Client: One phenylalanine stands out on this target: it sits on a helix, and three side chains from the long CDR3 loop of my starting nanobody crowd onto it in the model. The target is a DUF4085 domain-containing protein from Oscillospiraceae, and the sequence may be only one domain of it.
Target sequence: MKYFKKEYWEMMNSIDKNERNEAFEKWNNSVRKYSAEFEKASADLPEAFLKHYLNSQNFHDAIVTQINYMTIGDDKGKVDIGISTVENHYVITYLDVEKFLVDIPQDKHWLGGEMRWGYDEFEKVKGGLWEHRILTDGGEIQIIYKKLKIQ
Starting nanobody: QVQLVESGGGLVQAGGSLRLSCAVSGRTLSLMIIGWFRQAPGKEREFVAGISWNGGTTYVADSAKGRFTISRDNAKNSVYLQMDSLKPEDTALYYCAALLLWGSGYLYIPEAYAYWGQGTQVTVSS

A model of the two together, with the target as the first chain:
């Protein structure tokens, strides 16, 4: 994550008031910076995706139901992420995937419950590609891709 | 680049009504909550009411419940606080603020809000 960092999110749940207030300040600085970046980037995201995304509050608190990766011939990657909101189920499809990283640490403090989508970040990167970074309560997902669809 | 501008404050007699407006400019994240805080002289800022940016969910503090109503006009990118049955204890500087949506415990915490307006004065005479 570049803006919505896991350590800030964890510090906001600290019992120490000074630690929480410091985390709020850092988080709010990230909110202001990313809001400016998203304003620029969102003009080039697919309109069908934006409708579902914005109407579902950027999928905040959605349940991640599945993560699928497929290598199609000629080293082209496809990723599907299934999510459930309160009212709907969506599958987000990433095409021409050049990087796919899932960092889900298995430790004794991970509750092992449902994986909840917290916050995410879109960035335009070199070569006409996109980066989507997703912070969940169970770990982080990073996808570098060319095209995005939602169903 | 998000900016919040309050208007509609003024002097009113007890039992009267005022409508505060918060004009939101710039591109907001859809998961944000727009909230109203107030600060009386010598007191800390306290939460009054909030509304989700899509207008679907409202929150009202116990001190304002039944008297204050929060609403959103999507066409005007504005949030309104309708204040009825005003009391002298409602006298305060009223602020509009924006919170990125996360756990319910942060709604009442001023430090959790990323954007703030300059405030509008409400004075309720006895």
I number each chain sequentially from its first residue, so that phenylalanine is target Phe24. What holds the nanobody there?

Consultant: In the starting model, binder residues Tyr106, Ile109 and Ala112 pack on target Phe24, and Tyr106 also hydrogen-bonds to target Asn13. Elsewhere, binder Leu31 in CDR1 lies against target Gln57 and Asn58. Everything here is computed, not measured: the structures are modelled, and each effect on binding is read from how a structure prediction model scores the interface.

Client: The first round pairs Arg27Ile in CDR1 with Trp102Gln in CDR3. Arg27 only comes near target Glu39, while Trp102 packs on target Tyr119. What happens?

Consultant: The predicted effect is positive, so both substitutions enter the incumbent. Ile27 has no steady contact. Gln102 packs on target His60, and its backbone hydrogen-bonds to Tyr119. The pose shifts, and binder Thr28 gains a hydrogen bond to target Ser35, while Tyr106 loses the one to Asn13. The new polar contacts may help, but nothing separates the two substitutions.

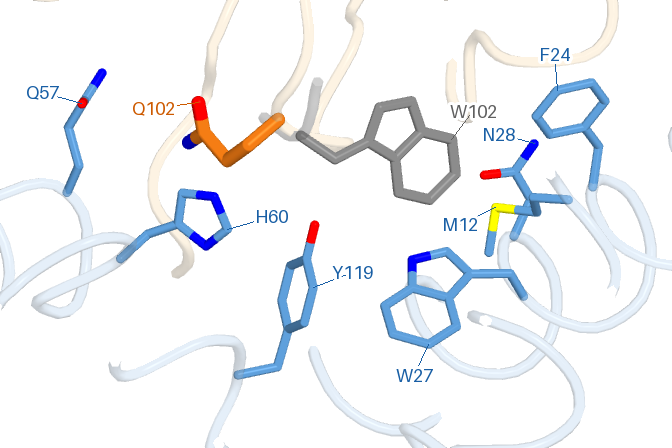
Trp102Gln near target residues Phe24, His60 and Tyr119, with the old side chain in gray, the new one in orange and the target's residues in blue. Dashes in these pictures mark polar contacts in a single prediction; the text goes by what most predictions agree on, which may be fewer bonds.

Client: Now Gln102Trp comes with Leu107Gly. Gln102 has the contacts you just described, and Leu107 touches nothing steadily. Does the larger ring pay off?

Consultant: This pair is a poorer predicted binder, and the incumbent stays. Trp102 actually reaches more of the target, packing on Trp9, His60 and Tyr119 and keeping its backbone hydrogen bond. Gly107 still touches nothing. The contacts don't explain the drop; glycine's flexibility might loosen the loop, but that is only an inference.

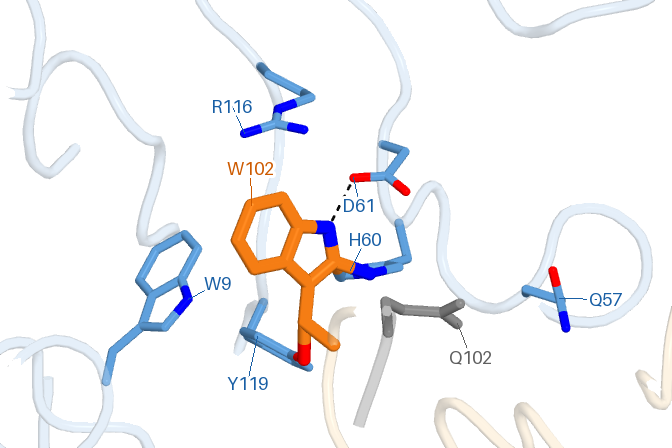
Gln102Trp near target residues Trp9, His60 and Tyr119.

Client: What about Glu111Asp/Ala112Tyr, right at the phenylalanine? Glu111 packs on target Asn21 and Phe24 and makes a backbone hydrogen bond to Asn28, and Ala112 packs on Phe24.

Consultant: Predicted binding is much weaker, and neither substitution is kept. The model no longer places the binder with confidence, so there are no new contacts to interpret. Tyrosine is far bulkier than alanine, and may simply not fit against Phe24, though the aspartate could also contribute.

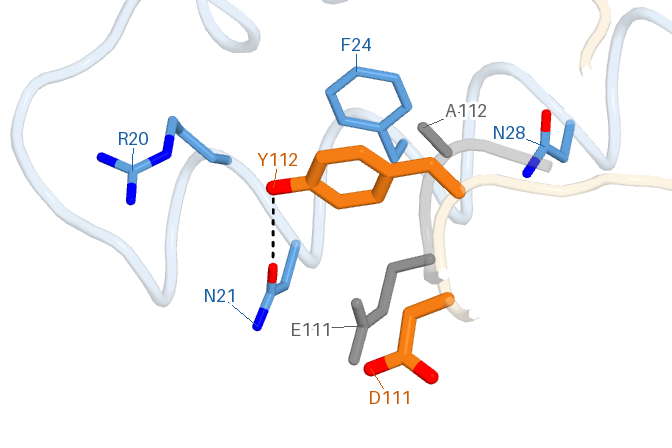
Ala112Tyr and Glu111Asp near target residues Asn21, Phe24 and Asn28.

Client: Next is Met32Phe in CDR1 with Asn54Tyr in CDR2. Met32 just grazes target Gln57, and Asn54 packs on that same glutamine.

Consultant: The pair comes out ahead in the prediction, and both substitutions join the incumbent. In a shifted pose, Phe32 packs on target Val31 and Ser35, and Tyr54 on Leu54 and Asn55. Leu31 now rests on Ser35 and Phe38, although the Thr28 hydrogen bond to Ser35 is gone. The likely reason is that two larger aromatic side chains cover more of the target's surface.

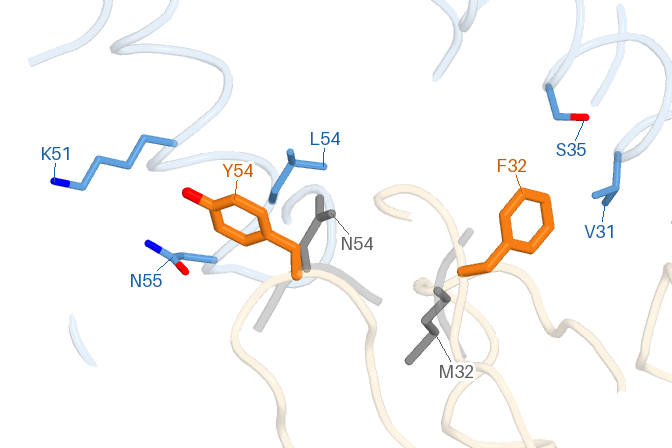
Asn54Tyr and Met32Phe near target residues Val31, Ser35, Leu54 and Asn55, with the old binder laid onto the new pose.

Client: Then Leu31Asp/Tyr54Trp changes two of those contacts: Leu31 on target Ser35 and Phe38, and Tyr54 on target Leu54 and Asn55.

Consultant: That one is predicted to diminish binding, so the incumbent is unchanged. Asp31 makes only fleeting contact with Leu54 and Asn58, and Trp54 keeps Leu54 but loses Asn55. A charged aspartate is probably a poor replacement for leucine beside the nonpolar Phe38; the tryptophan's share is unknown.

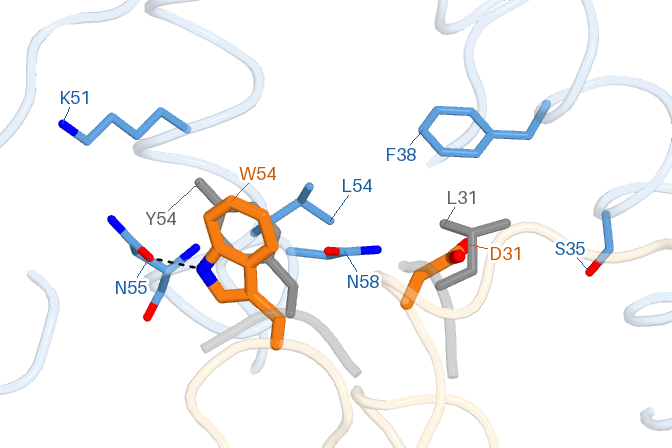
Leu31Asp and Tyr54Trp near target residues Ser35, Phe38, Leu54 and Asn55.

Client: A gentler version, perhaps: Leu31Ile with Ala112Leu. Leu31 sits on target Ser35 and Phe38, Ala112 on Phe24.

Consultant: Even so, it falls behind the incumbent in the prediction and is dropped. Ile31 keeps both of its predecessor's contacts, and Leu112 adds target Met12 to Phe24. Around them, however, Tyr106 loses Phe24, Glu111 loses Asn21 and the backbone of Tyr113 loses its hydrogen bond to Asn28. The bulkier leucine may be crowding its neighbors.

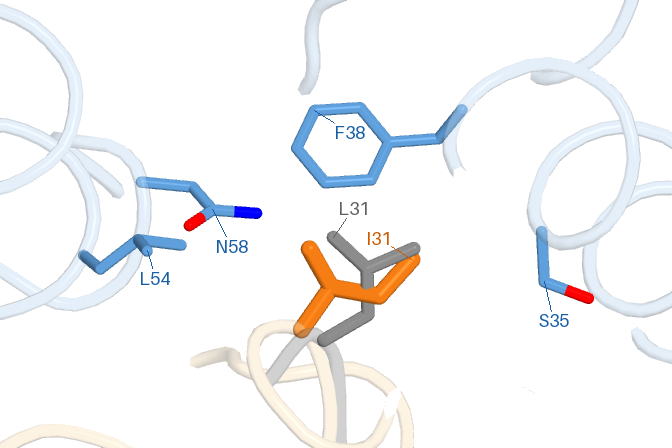
Leu31Ile near target residues Ser35 and Phe38.

Client: Ile27Arg/Gln102Trp puts the starting residues back at both positions. In the incumbent, Ile27 comes close to target Glu39 without settling, while Gln102 packs on Asn58, His60 and Tyr119 and has a backbone hydrogen bond to His60.

Consultant: The predicted effect is negative, and Ile27 and Gln102 remain. Arg27 now packs on target Ala36 and Glu39. Trp102 packs on His60, with backbone hydrogen bonds to His60 and Tyr119. In the shifted pose, Leu31 leaves Ser35 and Phe38, while Leu29 reaches Phe38 and Glu39. Arginine's charge should suit Glu39, so the contacts alone don't account for the result.

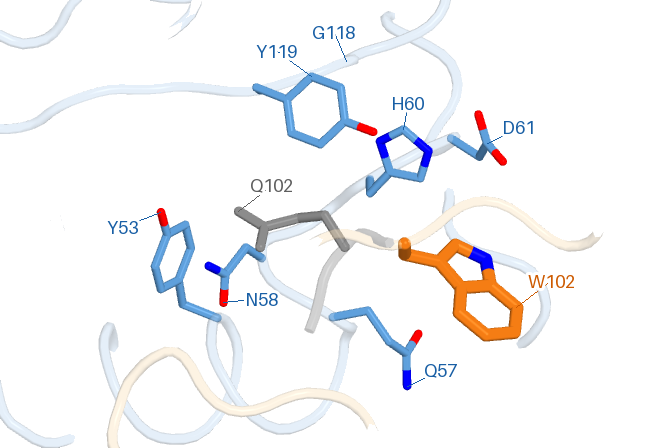
Gln102Trp near target residues Asn58, His60 and Tyr119.

Client: Gly26Glu comes with Leu31Trp. Gly26 merely approaches target Glu39, and Leu31 has its usual place on Ser35 and Phe38.

Consultant: As a predicted binder this version is poorer, and neither substitution is carried forward. Glu26 finds no steady partner. Trp31 packs on target Gln57 and makes a backbone hydrogen bond to Asn58, but Phe32 loses Val31 and Ser35 as the pose moves. Tryptophan may be too large for leucine's place beside Phe38.

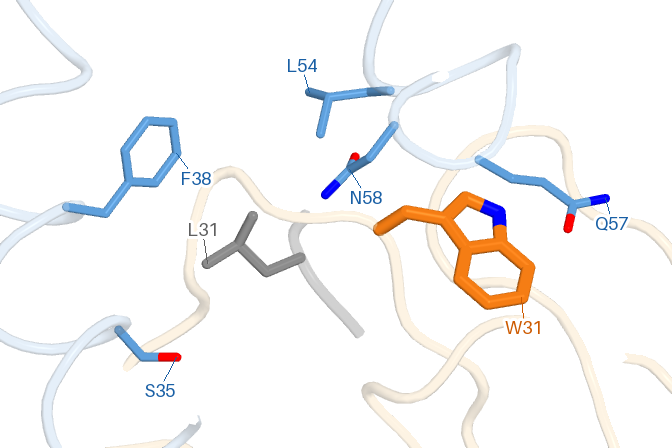
Leu31Trp near target residues Ser35, Phe38, Gln57 and Asn58.

Client: What if two nonpolar residues turn polar, with Phe32Ser/Leu100Lys? Phe32 packs on target Val31 and Ser35, and Leu100 on Phe4, Val31 and Tyr119.

Consultant: Predicted binding is far weaker, so Phe32 and Leu100 stay. Ser32 only skims target Gln57, and Lys100 has passing contact with Val31 and Ser35. Leu31 also loses Ser35 and Phe38. A small polar side chain and a charged one likely make poor partners for nonpolar Val31, but the two losses can't be told apart.

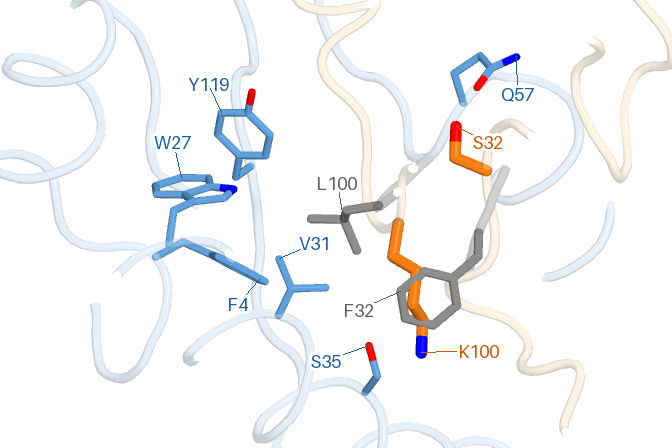
Leu100Lys and Phe32Ser near target residues Phe4, Val31, Ser35 and Tyr119.

Client: Tyr54Ile/Ile109Phe swaps an aromatic for an aliphatic at one end and does the reverse at the other. Tyr54 touches target Leu54 and Asn55; Ile109 touches Phe24.

Consultant: The swap comes out behind in the prediction, leaving the incumbent in place. Oddly, both new side chains keep their predecessors' contacts: Ile54 on Leu54 and Asn55, Phe109 on Phe24. What disappears is nearby, where Leu31 and Phe32 both lose Ser35 and Gln102 loses Asn58. The direct contacts don't explain the result.

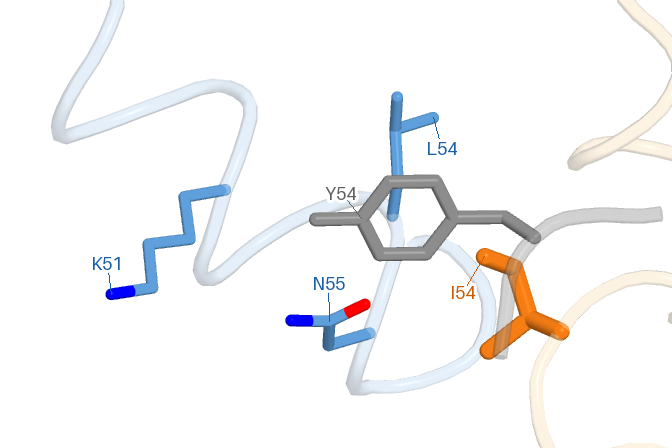
Tyr54Ile near target residues Leu54 and Asn55.

Client: Position 54 again, now Tyr54Arg with Gln102Trp. Tyr54 packs on target Leu54 and Asn55, and Gln102 on Asn58, His60 and Tyr119.

Consultant: Predicted binding is essentially unchanged, which is no reason to replace the incumbent. Arg54 hydrogen-bonds to Asn55, while Trp102 packs on His60 and makes a backbone hydrogen bond to Tyr119. The pose shifts, and contacts are traded: Leu31 gives up Phe38, and Leu29 takes it up. Gains and losses may roughly cancel.

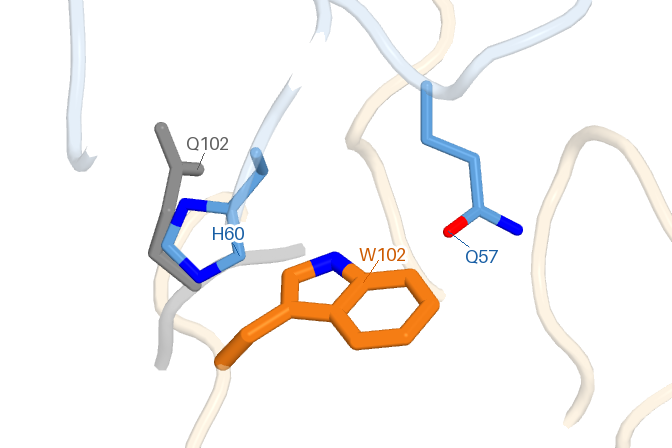
Gln102Trp near target residues Gln57 and His60, with the old binder laid onto the new pose.

Client: Two small changes in CDR1 follow, Gly26Ala and Ser30Pro. Gly26 is only near target Glu39, and Ser30 packs on Leu54.

Consultant: This combination is predicted to weaken binding, and it is set aside. Ala26 behaves like the glycine. Pro30 gains plenty, packing on target Gln57, Asn58, His60 and Tyr119, yet Leu31 loses Ser35 and Phe38, and Phe32 loses Val31. Proline is rigid, so it may reshape the loop at its neighbors' expense.

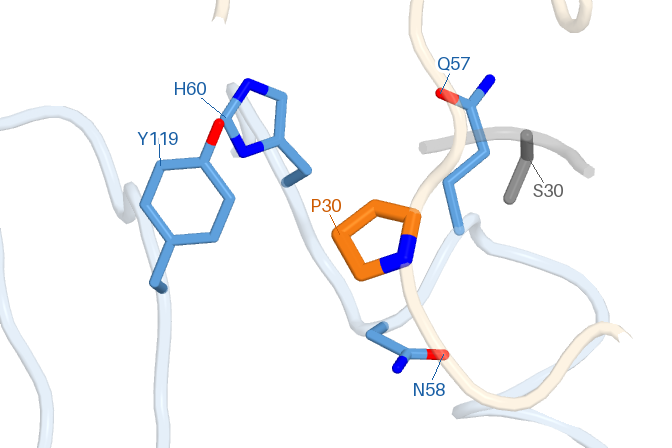
Ser30Pro near target residues Gln57, Asn58, His60 and Tyr119, with the old binder laid onto the new pose.

Client: Back to the phenylalanine with Glu111Asn/Ala112Lys. Glu111 packs on target Asn21 and Phe24, with its backbone hydrogen bond to Asn28, and Ala112 packs on Phe24.

Consultant: The predicted effect is strongly negative, and the incumbent keeps Glu111 and Ala112. Asn111 holds on to Phe24 and the backbone hydrogen bond but loses Asn21. Lys112 packs on Met12 and Phe24, while Tyr106 loses Met12 and Ile109 loses Phe24. The longer lysine may be displacing them.

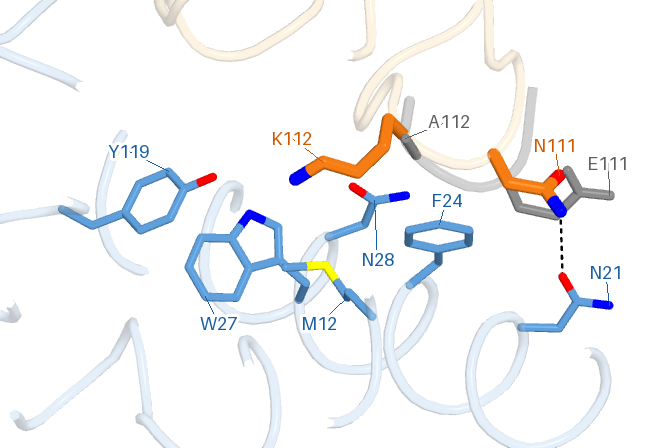
Glu111Asn and Ala112Lys near target residues Met12, Asn21, Phe24 and Asn28.

Client: Leu31Asn/Ala114His adds polar groups in two loops. Leu31 packs on target Ser35 and Phe38. Ala114 packs on Asn28 and Val31, with a backbone hydrogen bond to Arg32.

Consultant: By a wide margin, this is a poorer predicted binder, and neither substitution is adopted. Both newcomers do find hydrogen bonds: Asn31 to the backbone of Leu54, His114 to Asn28. But Asn31 no longer meets Phe38, Phe32 loses Val31 and Ser35, and the backbone bond to Arg32 is gone. Polar asparagine is probably a weak substitute for leucine at Phe38; histidine's part is unresolved.

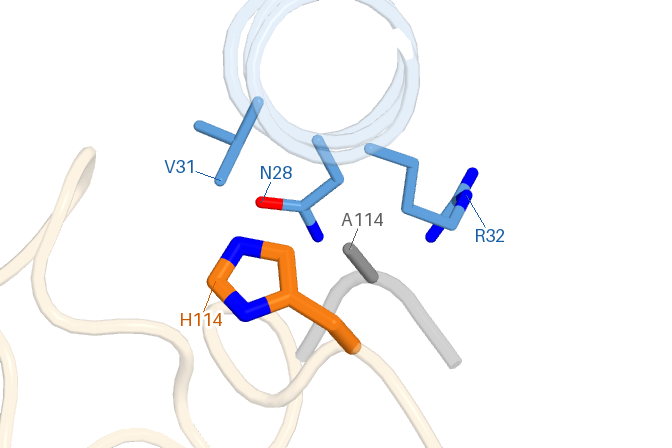
Ala114His near target residues Asn28, Val31 and Arg32.

Client: And Tyr106Trp/Ile109Gly? Tyr106 packs on target Met12 and Phe24 and hydrogen-bonds to Asn13, and Ile109 packs on Phe24.

Consultant: The pair falls far behind in the prediction, so Tyr106 and Ile109 are retained. Trp106 still packs on Met12 and Phe24 but lacks the hydrogen bond to Asn13, and Gly109 touches nothing steadily. With no side chain, glycine leaves part of Phe24 uncovered, a plausible cause alongside the lost hydrogen bond.

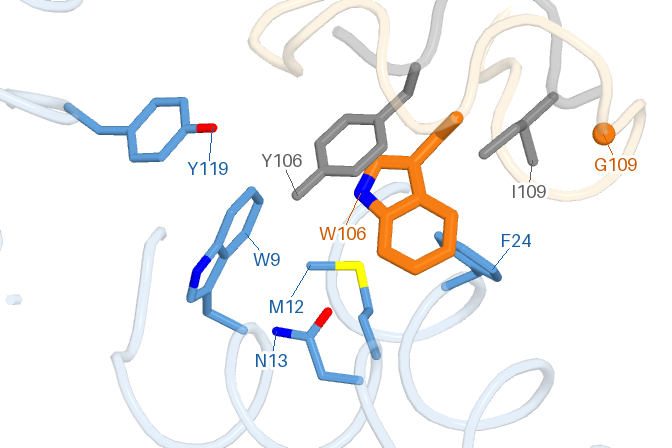
Tyr106Trp and Ile109Gly near target residues Met12, Asn13 and Phe24.

Client: Ile27His/Gly103Ala is next. Ile27 lies near target Glu39 without a firm contact, and Gly103 is much the same beside Tyr119.

Consultant: It is predicted to boost binding, and both substitutions enter the incumbent. His27 hydrogen-bonds to Glu39 and packs on it, while Ala103 only brushes Trp27 and Tyr119. Tyr59 also gains a hydrogen bond to Gln57, though Gln102 no longer packs on His60. Histidine's polar ring plausibly suits the acidic Glu39 better than isoleucine does, but the alanine may contribute too.

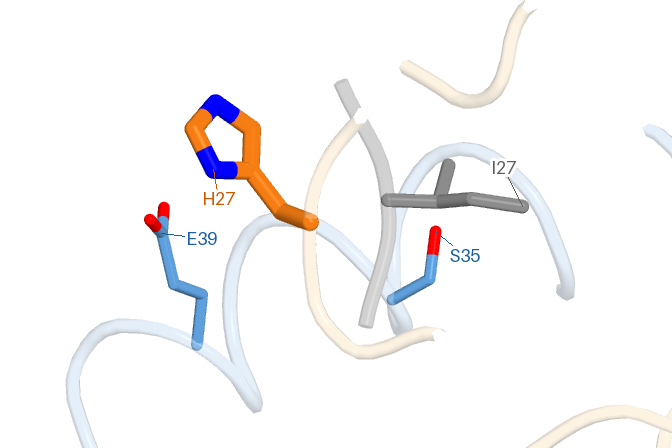
Ile27His near target residues Ser35 and Glu39.

Client: Where does the incumbent stand after all this?

Consultant: It is the best design overall, predicted to bind far more strongly than the start, with a confidently modelled interface. It carries Arg27His, Met32Phe, Asn54Tyr, Trp102Gln and Gly103Ala.
Final nanobody: QVQLVESGGGLVQAGGSLRLSCAVSGHTLSLFIIGWFRQAPGKEREFVAGISWYGGTTYVADSAKGRFTISRDNAKNSVYLQMDSLKPEDTALYYCAALLLQASGYLYIPEAYAYWGQGTQVTVSS

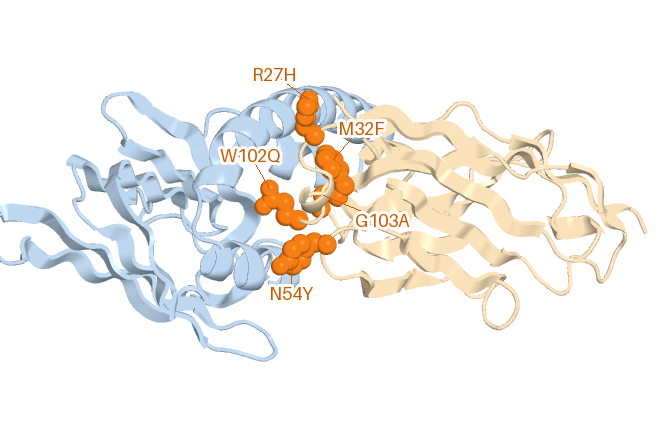
The whole final complex, with the target in pale blue, the binder in pale orange and the side chains that differ from the start as orange spheres.

Client: So what does this target want from a binder?

Consultant: The predictions favor a CDR3 that covers target Phe24 closely. Tyr106 brings an aromatic ring plus a hydrogen bond to Asn13, Ile109 a mid-sized nonpolar side chain, and Ala112 a small one. Every larger residue tried at 112 belongs to a losing pair, so bulk there is best avoided. Keeping Glu111 and Ala114 also looks prudent, as their backbones hydrogen-bond to Asn28 and Arg32.

Along the neighboring helix, the predictions favor nonpolar side chains: Leu31 on Phe38, Phe32 on Val31 and Ser35, and Leu100 on Phe4 and Val31. Polar or charged replacements at these positions all sit in losing pairs, and so do isoleucine and tryptophan at 31. Tyr54 suits Leu54 and Asn55, though arginine there, paired with Trp102, comes out level. Near Glu39, His27 looks best so far. At 102, glutamine seems the safer choice, since tryptophan never comes out ahead, even where it touches more of the target.

Every round changes two residues at once, so these are leanings about positions, not proof about single substitutions. And more contacts don't guarantee stronger predicted binding: a new side chain also has to leave its neighbors' contacts intact.